The target is a BON domain-containing protein from Enterobacteriaceae, and the binder is a nanobody.

Target sequence: HADRHDSNEPVTDTWITTKVKADLLASSNVPGTEIKVETVNGVVSLSGTVASQAEKDKAVTTAKGIKGVTRVDAAALKVSAAAKR
Starting nanobody sequence: QVQLQESGGGLVQAGGSLRLSCAASGSISSDDLMTWYRQAPGKQREWVATMTSSGVKLYASSVEGRFTLSRDNAKNTVYLQMNSLKPEDTAVYYCNLRDPYNSYWGQGTQVTVSS

The predicted pose of the binder on its target:
């Protein structure tokens, strides 16, 4: 286990992005295929369109729960009933 | 320490199928992601598909519907079933294990799809 991790290194943005996207796709209450995920220095940006504020809130909560995430920026994640699938 | 070994590549005609295997030795944790990449000569390495420890499967749009991930937890092995193969799928396929801090690569297996 010492060979796999130095204790002071941060969680990589690539791992965070993949894990956030996977967890959104696994959620039945979130249209994960319509949400784009980017991560820079532990800050996750969500963009795209969801059908309701409840879906947006769930996407944000899901992303906040991922190891290494320091903040979630969802300003570009819009709510529109027309995006409902 | 984690080591990865790919197998299952080969020569196949367009429209055919292959199943790739990626066997991992060493400890696998709930944070590990098992990913297939591919690289054709002279091109950048391309993400193909990722399997999470919980069984969530992610695919590149170029392969979705044609390639399918599965796994055998007892063998620490992830499989990539490749159907409806096209010449554009010709590449060396690499298995990658990624944890929160590091990634580990196999040596690759060649897939050649002839027309």
């Amino acid at each position: 286990h010492a060979d796999r991790h130095d204790s002071n290194e941060p969680v990589t943005d690539t791992w965070i992005t993949t894990k956030v996207k996977a967890d959104l796709l696994a959620s039945s209450n979130v249209p994960g295929t319509e949400i784009k995920v980017e991560t820079v220095n532990g800050v996750v940006s969500l963009s795209g369109t969801v059908a309701s504020q409840a879906e947006k809130d769930k996407a944000v909560t899901t992303a906040k729960g991922i190891k290494g995430v320091t903040r979630v920026d969802a300003a570009a994640l819009k709510v529109s009933a027309a995006a409902k699938r | 320490q984690v080591q990865l070994q790919e197998s299952g590549g080969g020569l196949v005609q367009a429209g055919g199928s292959l199943r790739l295997s990626c066997a991992a030795s060493g400890s696998i944790s709930s944070d590990d992601l098992m990913t297939w990449y591919r690289q054709a000569p002279g091109k950048q390495r391309e993400w193909v598909a990722t399997m999470t420890s919980s069984g969530v499967k992610l695919y590149a749009s170029s392969v979705e519907g044609r390639f399918t991930l599965s796994r055998d937890n007892a063998k620490n092995t992830v499989y990539l079933q490749m159907n409806s193969l096209k010449p554009e799928d010709t590449a060396v396929y690499y298995c990658n294990l990624r944890d929160p801090y590091n990634s580990y690569w196999g040596q690759g297996t060649q897939v050649t799809v002839s027309s």

Everything that follows, structures and effects on binding alike, is a computational call based on how a structure prediction model scored the interface, not a laboratory measurement. Residues are numbered sequentially along each chain.

The first template, meaning the best design so far, is the starting nanobody. Asp31 lies in its first binding loop, CDR1. There it forms a salt bridge with the target's Lys67, packs against the target's Trp15 and makes a hydrogen bond to Trp15 through its own backbone. What happens with glycine in place of Asp31?

Result: the variant underperforms in silico by a wide margin, and the template stays as it was. The model no longer settles on a placement for Gly31, so no new contacts can be read. A likely reason is that glycine has no side chain, and so no negative charge to offer Lys67.

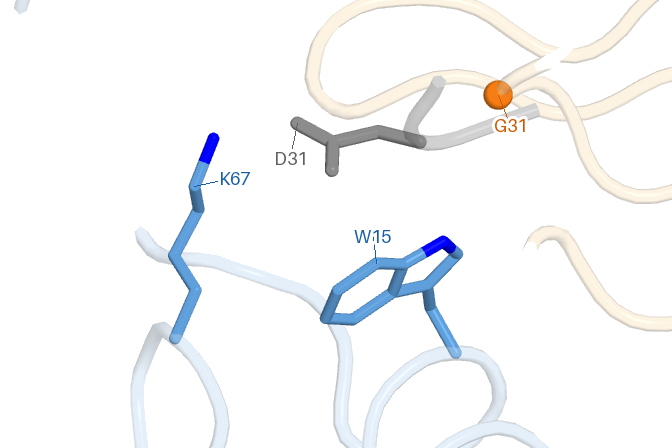
Glycine in place of the binder's Asp31 (old side chain gray, new residue orange), laid onto the earlier pose, with the target's Trp15 and Lys67 in blue. The close-ups each come from a single predicted structure, whose polar contacts are dashed; only those that persist from model to model count as bonds in the text.

Now keep the same position and the same lost contacts, but supply bulk: tyrosine in place of Asp31. Can a large aromatic side chain serve beside the target's Trp15 and Lys67?

Result: this edit is predicted to weaken binding greatly, and it is not carried forward. Again the residue has no reliable placement. Tyrosine brings size and a ring but no negative charge, which suggests that bulk does not make up for the lost partner of Lys67.

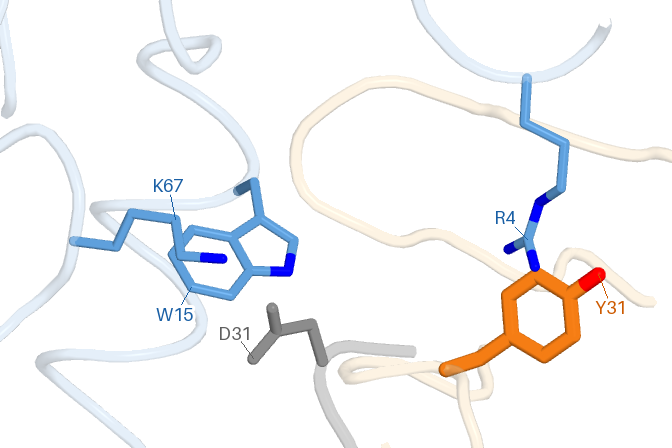
Tyrosine in place of the binder's Asp31, laid onto the earlier pose, with the target's Arg4, Trp15 and Lys67.

Arg98 sits in CDR3, the third binding loop, where it packs on the target's Thr14 and Trp15. How does the template fare with threonine in place of Arg98?

Result: the variant underperforms in silico, clearly though not drastically, so Arg98 stays. The model gives Thr98 no dependable position. Threonine is much shorter than arginine, and probably covers less of Thr14 and Trp15.

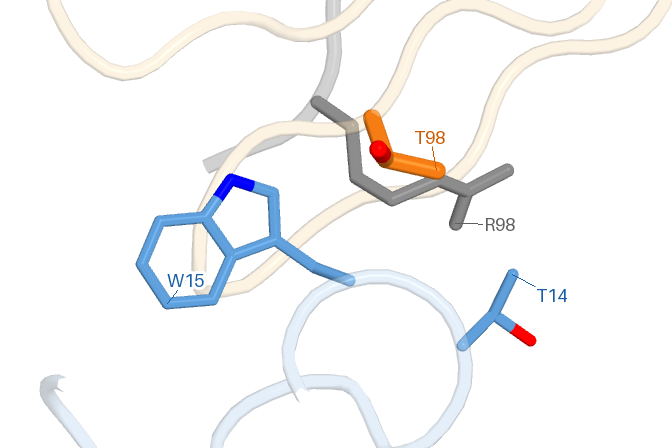
Threonine in place of the binder's Arg98, with the target's Thr14 and Trp15.

Ser29, in CDR1, has no lasting contact with the target. The edit is arginine in place of Ser29, which puts a long, positively charged side chain on this edge of the loop. Does the target have a use for it?

Result: the variant outperforms the template in silico, and Arg29 is carried forward. It now packs on the target's Arg4, even though the two positive charges lie close together. The added contact surface may account for the gain; the charge pairing would be expected to count against it.

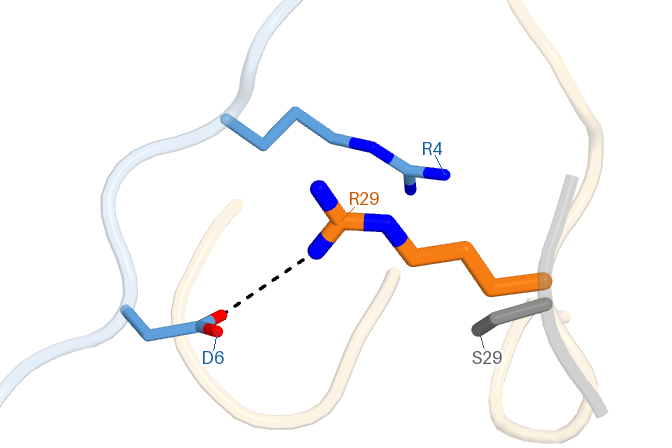
Arginine in place of the binder's Ser29, with the target's Arg4 and Asp6.

Pro100 is a CDR3 residue with many contacts. It packs on the target's Val11, Trp15 and Lys67, and its backbone hydrogen-bonds to Thr12, including to that residue's backbone. Valine in place of Pro100 is also apolar and of similar size. Is that enough?

Result: no, the predicted loss is large, and Pro100 is kept. Val100 cannot be placed with confidence. Since apolar character is preserved, the cause may lie in proline's rigid ring, which could help hold the loop in shape for those backbone bonds.

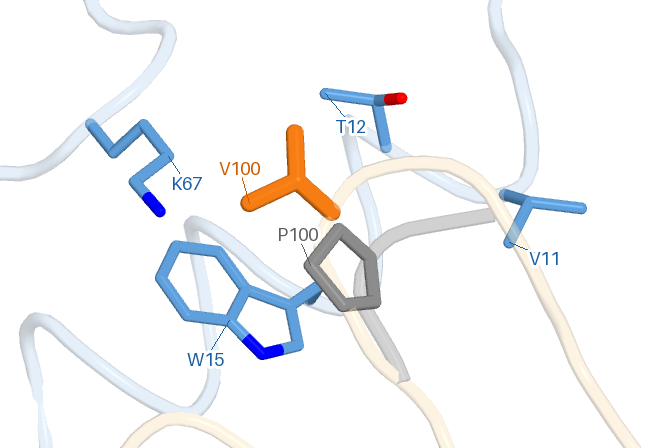
Valine in place of the binder's Pro100, with the target's Val11, Thr12, Trp15 and Lys67.

Four edits now arrive together: asparagine in place of Ser27, isoleucine in place of Leu33, valine in place of Ser53 and methionine in place of Arg98. In CDR1, Ser27 hydrogen-bonds to the target's Arg4 through its backbone, and Leu33 packs on Trp15 and Thr18. Ser53, in CDR2, has no steady contact. Arg98 packs on Thr14 and Trp15. Is the set better or worse than the template?

Result: the set is predicted to strengthen binding, and all four edits join the template. Met98 keeps Thr14 and Trp15 and adds Thr18, while Ile33 holds the same partners as Leu33. Val56 of the binder also gains the target's Ala26. On the other side, the backbone bond at position 27 is lost, as are the packing of Arg29 on Arg4 and of Leu58 on Lys21. Flexible, apolar methionine may suit this surface, but the edits were not separated, so none can claim the gain.

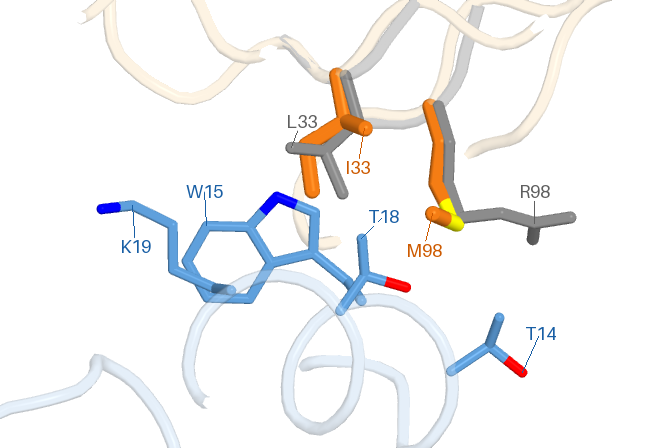
Isoleucine in place of the binder's Leu33 and methionine in place of Arg98, with the target's Thr14, Trp15, Thr18 and Lys19.

Ile33 packs on the target's Trp15 and Thr18. What does glutamate in place of Ile33 do there?

Result: it underperforms in silico by a large margin, and Ile33 remains. No trustworthy placement emerges for Glu33. The probable difficulty is a charged side chain where an apolar one had been packing against an aromatic ring.

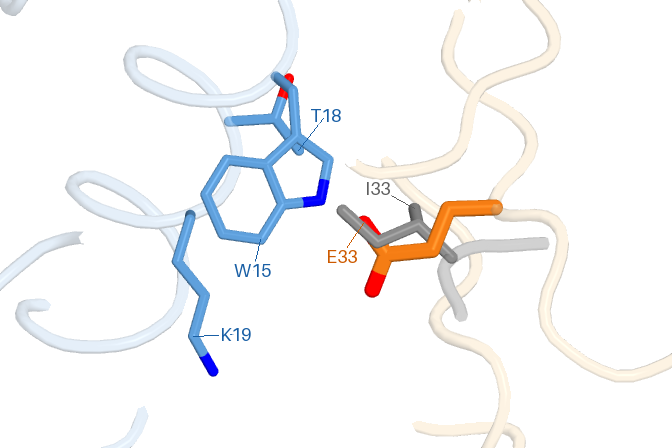
Glutamate in place of the binder's Ile33, with the target's Trp15, Thr18 and Lys19.

The next variant combines aspartate in place of Arg29, leucine in place of Ile33, threonine in place of Val56 and arginine in place of Met98. In this template Arg29 has no steady contact. Ile33 packs on the target's Trp15 and Thr18, Val56 on Ala22 and Ala26, and Met98 on Thr14, Trp15 and Thr18. Two of the edits, at 33 and 98, restore starting residues. Does the combination help?

Result: it is predicted to weaken binding, by a plain but not extreme amount, and the template is unchanged. Leu33 keeps both partners, but Thr56 loses Ala26 and Arg98 loses Thr18. Thr50 gains Thr18 and Leu58 gains Lys21. Less apolar contact at 56 and 98 may outweigh those gains, though the share of each edit is unknown.

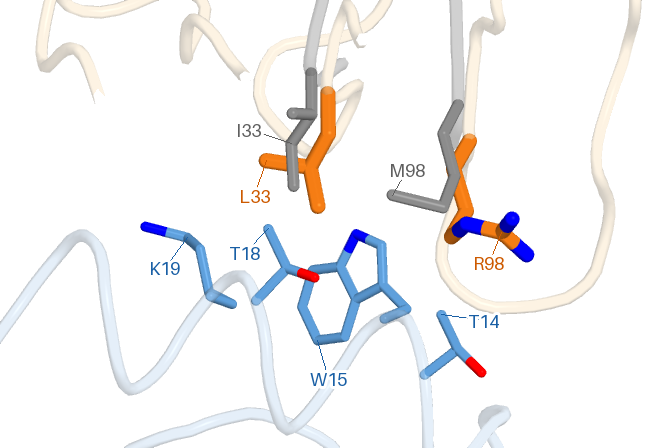
Arginine in place of the binder's Met98 and leucine in place of Ile33, with the target's Thr14, Trp15, Thr18 and Lys19.

Tyr101, in CDR3, packs on the target's Glu9, Pro10 and Val11. How much depends on its side chain? The edit is glycine in place of Tyr101.

Result: the variant underperforms the template in silico, a clear loss, and Tyr101 stays. Gly101 only grazes Glu9, Pro10 and Thr12. With the ring gone, there is simply little left to cover this loop of the target.

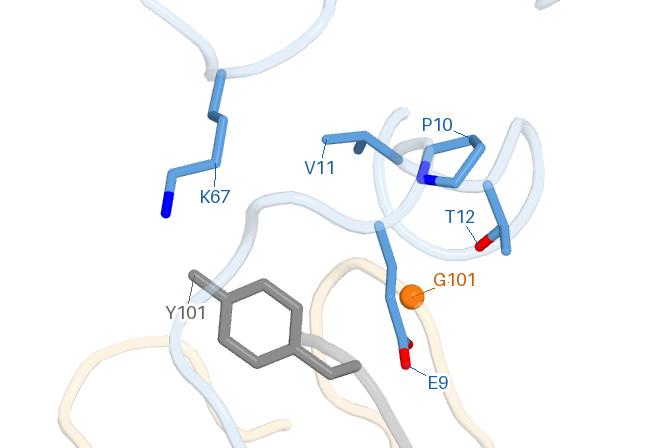
Glycine in place of the binder's Tyr101, with the target's Glu9, Pro10, Val11, Thr12 and Lys67.

Suppose the same tyrosine, with the same three partners, gives way to something apolar and mid-sized: leucine in place of Tyr101. Is that a gentler change than glycine?

Result: it is predicted to weaken binding greatly, a heavier loss than glycine's, and it is dropped. Leu101 packs on Glu9 alone. Losing the aromatic ring fits both results, but the contacts do not explain why leucine should do worse than glycine.

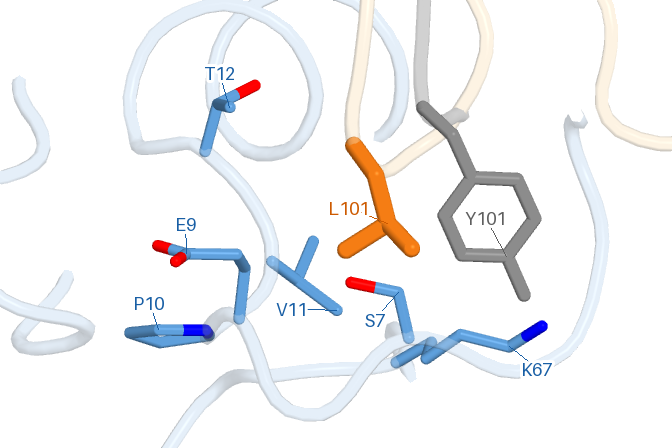
Leucine in place of the binder's Tyr101, with the target's Ser7, Glu9, Pro10, Val11, Thr12 and Lys67.

Another set of four: threonine in place of Val56, glutamate in place of Met98, serine in place of Tyr101 and serine in place of Asn102. Val56 packs on the target's Ala22 and Ala26, Met98 on Thr14, Trp15 and Thr18, and Tyr101 on Glu9, Pro10 and Val11. Asn102 has no steady partner in this template. Where does this leave the interface?

Result: far behind the template in silico, so none of the four is kept. The model commits to no position for any of the new residues. The set replaces three packing side chains with more polar ones, which may be the common problem, but no single edit can be blamed.

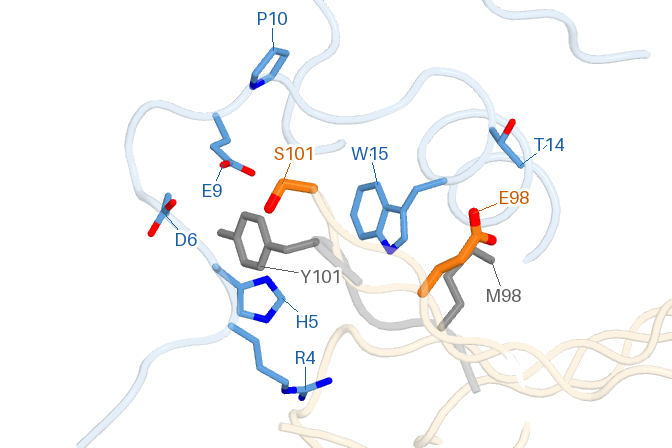
Serine in place of the binder's Tyr101 and glutamate in place of Met98, with the target's Arg4, His5, Asp6, Glu9, Pro10, Thr14 and Trp15.

Consider next glutamine in place of Ile33, arginine in place of Met98, leucine in place of Asp99 and leucine in place of Pro100. Ile33 and Met98 pack on the target's Trp15 and Thr18, and Met98 also on Thr14. Asp99 only brushes Trp15 here. Pro100 packs on Val11, Trp15 and Lys67 and bonds to Thr12 through its backbone. Can the loop absorb all four?

Result: the variant is predicted to weaken binding severely, and the template stands. None of the four new residues is placed reliably. Pro100 had the most contacts to lose, yet the edits came together and their effects cannot be divided.

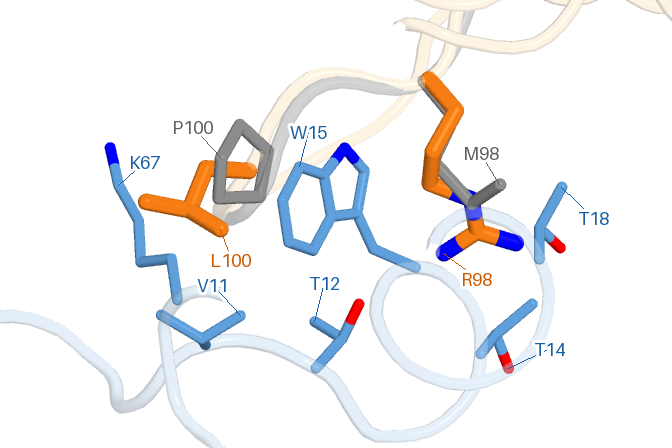
Leucine in place of the binder's Pro100 and arginine in place of Met98, laid onto the earlier pose, with the target's Val11, Thr12, Thr14, Trp15, Thr18 and Lys67.

Leu58, in CDR2, packs on the target's Leu25. What if the side chain were much larger, with tryptophan in place of Leu58?

Result: the variant outperforms the template in silico, and Trp58 is carried forward. It packs on Thr18, Lys21, Ala22 and Leu25, and Arg29 of the binder again packs on the target's Arg4. The broad aromatic side chain probably covers more of the target's helical surface than leucine could.

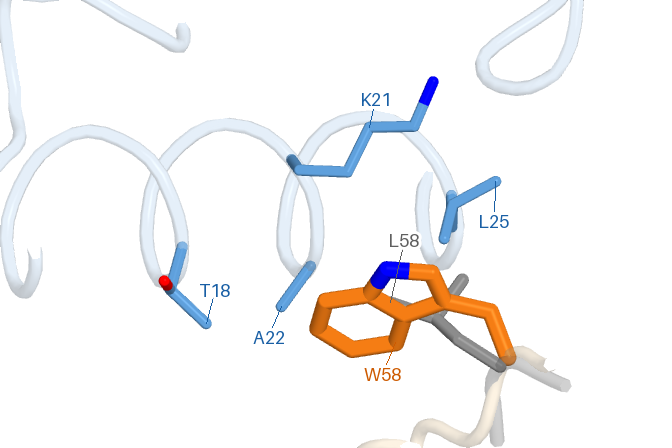
Tryptophan in place of the binder's Leu58, with the target's Thr18, Lys21, Ala22 and Leu25.

In the new template, Asp99 of CDR3 forms a salt bridge with the target's Arg4. The edit reverses its charge: lysine in place of Asp99. What follows?

Result: binding is predicted to weaken greatly, and Asp99 is retained. Lys99 merely skims Thr12 and Trp15. Contacts with Arg4 from the binder's Val2, Asn27 and Arg29 disappear too. Swapping an attraction for a repulsion beside Arg4 is the likely cause.

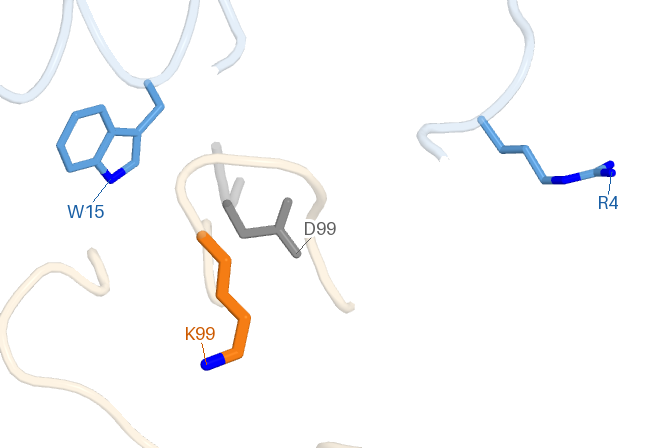
Lysine in place of the binder's Asp99, with the target's Arg4 and Trp15.

Three of the next four edits concern the target's Arg4: glycine in place of Arg29, which packs on it; glutamate in place of Asp32, which forms a salt bridge with it; and phenylalanine in place of Tyr104, which also packs on it. The fourth is aspartate in place of Thr50, which lightly touches Thr18. Does the Arg4 site tolerate this?

Result: the variant falls far short of the template in silico and is set aside. Gly29, Glu32 and Phe104 all lack steady contacts, although Asp50 packs on Thr18. Val2 and Asn27 also lose Arg4, and Ile33 loses Trp15. Glu32 keeps the negative charge but is longer, so fit may matter as well as charge; the bundle leaves that unproven.

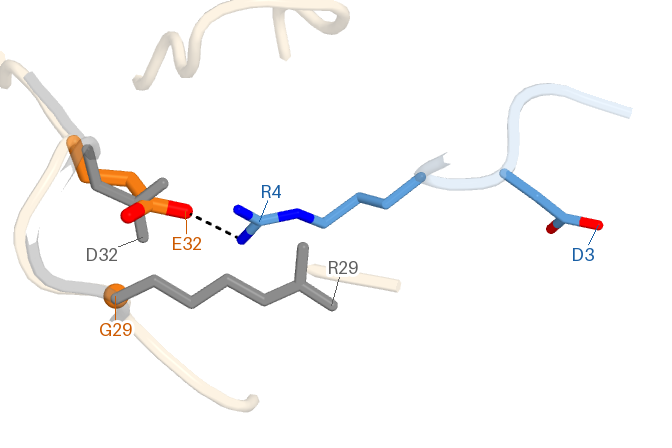
Glycine in place of the binder's Arg29 and glutamate in place of Asp32, with the target's Asp3 and Arg4.

Here the edits are tyrosine in place of Trp58, alanine in place of Pro100, asparagine in place of Tyr101 and lysine in place of Asn102. Trp58 packs on the target's Thr18, Lys21, Ala22 and Leu25. Pro100 packs on Val11, Trp15 and Lys67 and bonds to Thr12 through its backbone. Tyr101 packs on Asp6, Ser7, Pro10 and Val11, and Asn102 just touches His5. How do the smaller side chains at 58, 100 and 101 perform?

Result: poorly, with a large predicted loss, and the template is untouched. Tyr58 keeps only Lys21 and Leu25. Ala100 loses Lys67 and one of its hydrogen bonds to Thr12. Asn101 hydrogen-bonds to the backbone of Glu9 and packs on Pro10, while Lys102 finds no steady partner. Reduced packing is a plausible cause, shared among the edits in unknown parts.

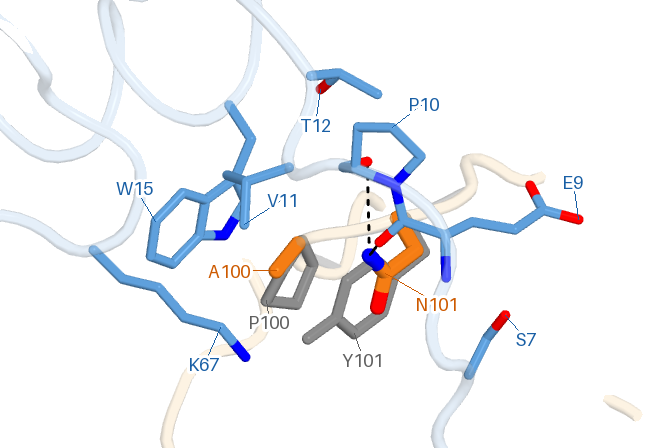
Asparagine in place of the binder's Tyr101 and alanine in place of Pro100, with the target's Ser7, Glu9, Pro10, Val11, Thr12, Trp15 and Lys67.

Back to Asp31, which still has its salt bridge with the target's Lys67 and its packing and backbone hydrogen bond with Trp15. Would an apolar side chain do, with leucine in place of Asp31?

Result: the variant underperforms in silico by a wide margin, and Asp31 stays. Leu31 has no steady contact. Asp32 gains a hydrogen bond to Trp15 and Tyr101 one to Lys67, but Val2, Asn27 and Arg29 all lose Arg4. As with glycine and tyrosine, the missing negative charge is the likeliest reason.

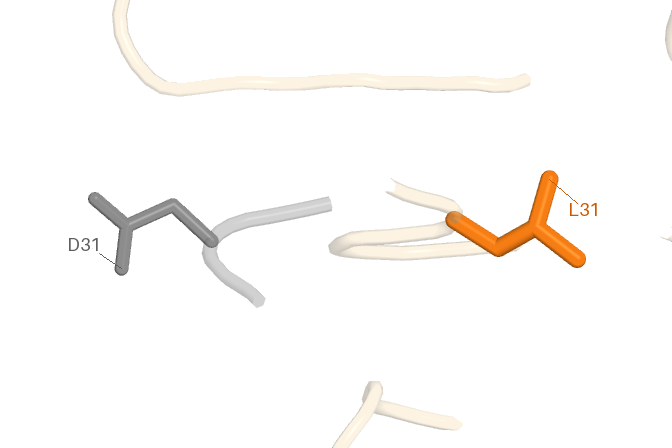
Leucine in place of the binder's Asp31, with the old binder laid onto the new pose; no target residue is close enough to be drawn.

The overall best is therefore the template that holds Asn27, Arg29, Ile33, Val53, Trp58 and Met98. It is predicted to bind far better than the starting nanobody.

Final nanobody sequence: QVQLQESGGGLVQAGGSLRLSCAASGNIRSDDIMTWYRQAPGKQREWVATMTVSGVKWYASSVEGRFTLSRDNAKNTVYLQMNSLKPEDTAVYYCNLMDPYNSYWGQGTQVTVSS

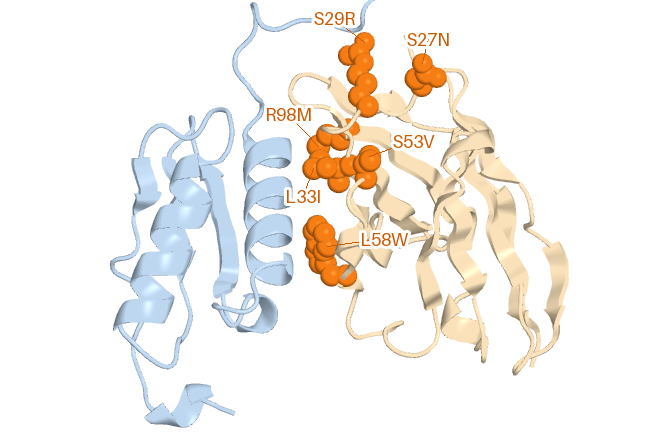
The whole final complex, with the target in pale blue, the binder in pale orange and the side chains that differ from the start as orange spheres.

What does this target want from a binder? The predictions favor negative charge facing its two basic residues. Asp31 answers Lys67, and glycine, tyrosine and leucine all fail there by a wide margin. Asp99 answers Arg4, where lysine fares very badly. Asp32 also pairs with Arg4, but its replacement was tried only within a group.

Against the target's helical surface, around Trp15, Thr18, Ala22 and Leu25, they favor apolar bulk: leucine or isoleucine at 33 but not glutamate, and tryptophan rather than leucine at 58. Methionine at 98 and valine at 56 look suitable, though their support comes mostly from grouped edits; at 98, threonine alone did worse than arginine.

Along the target's loop from Glu9 to Thr12, they favor proline at 100 and tyrosine at 101. Valine at 100 and both glycine and leucine at 101 lose ground. At 29, arginine does better than serine despite sitting near Arg4. The roles of Asn27 and Val53 remain unresolved. What the predictions advise against is removing the aspartates, placing charge at 33, or trimming the side chains that cover Trp15 and the neighboring loop.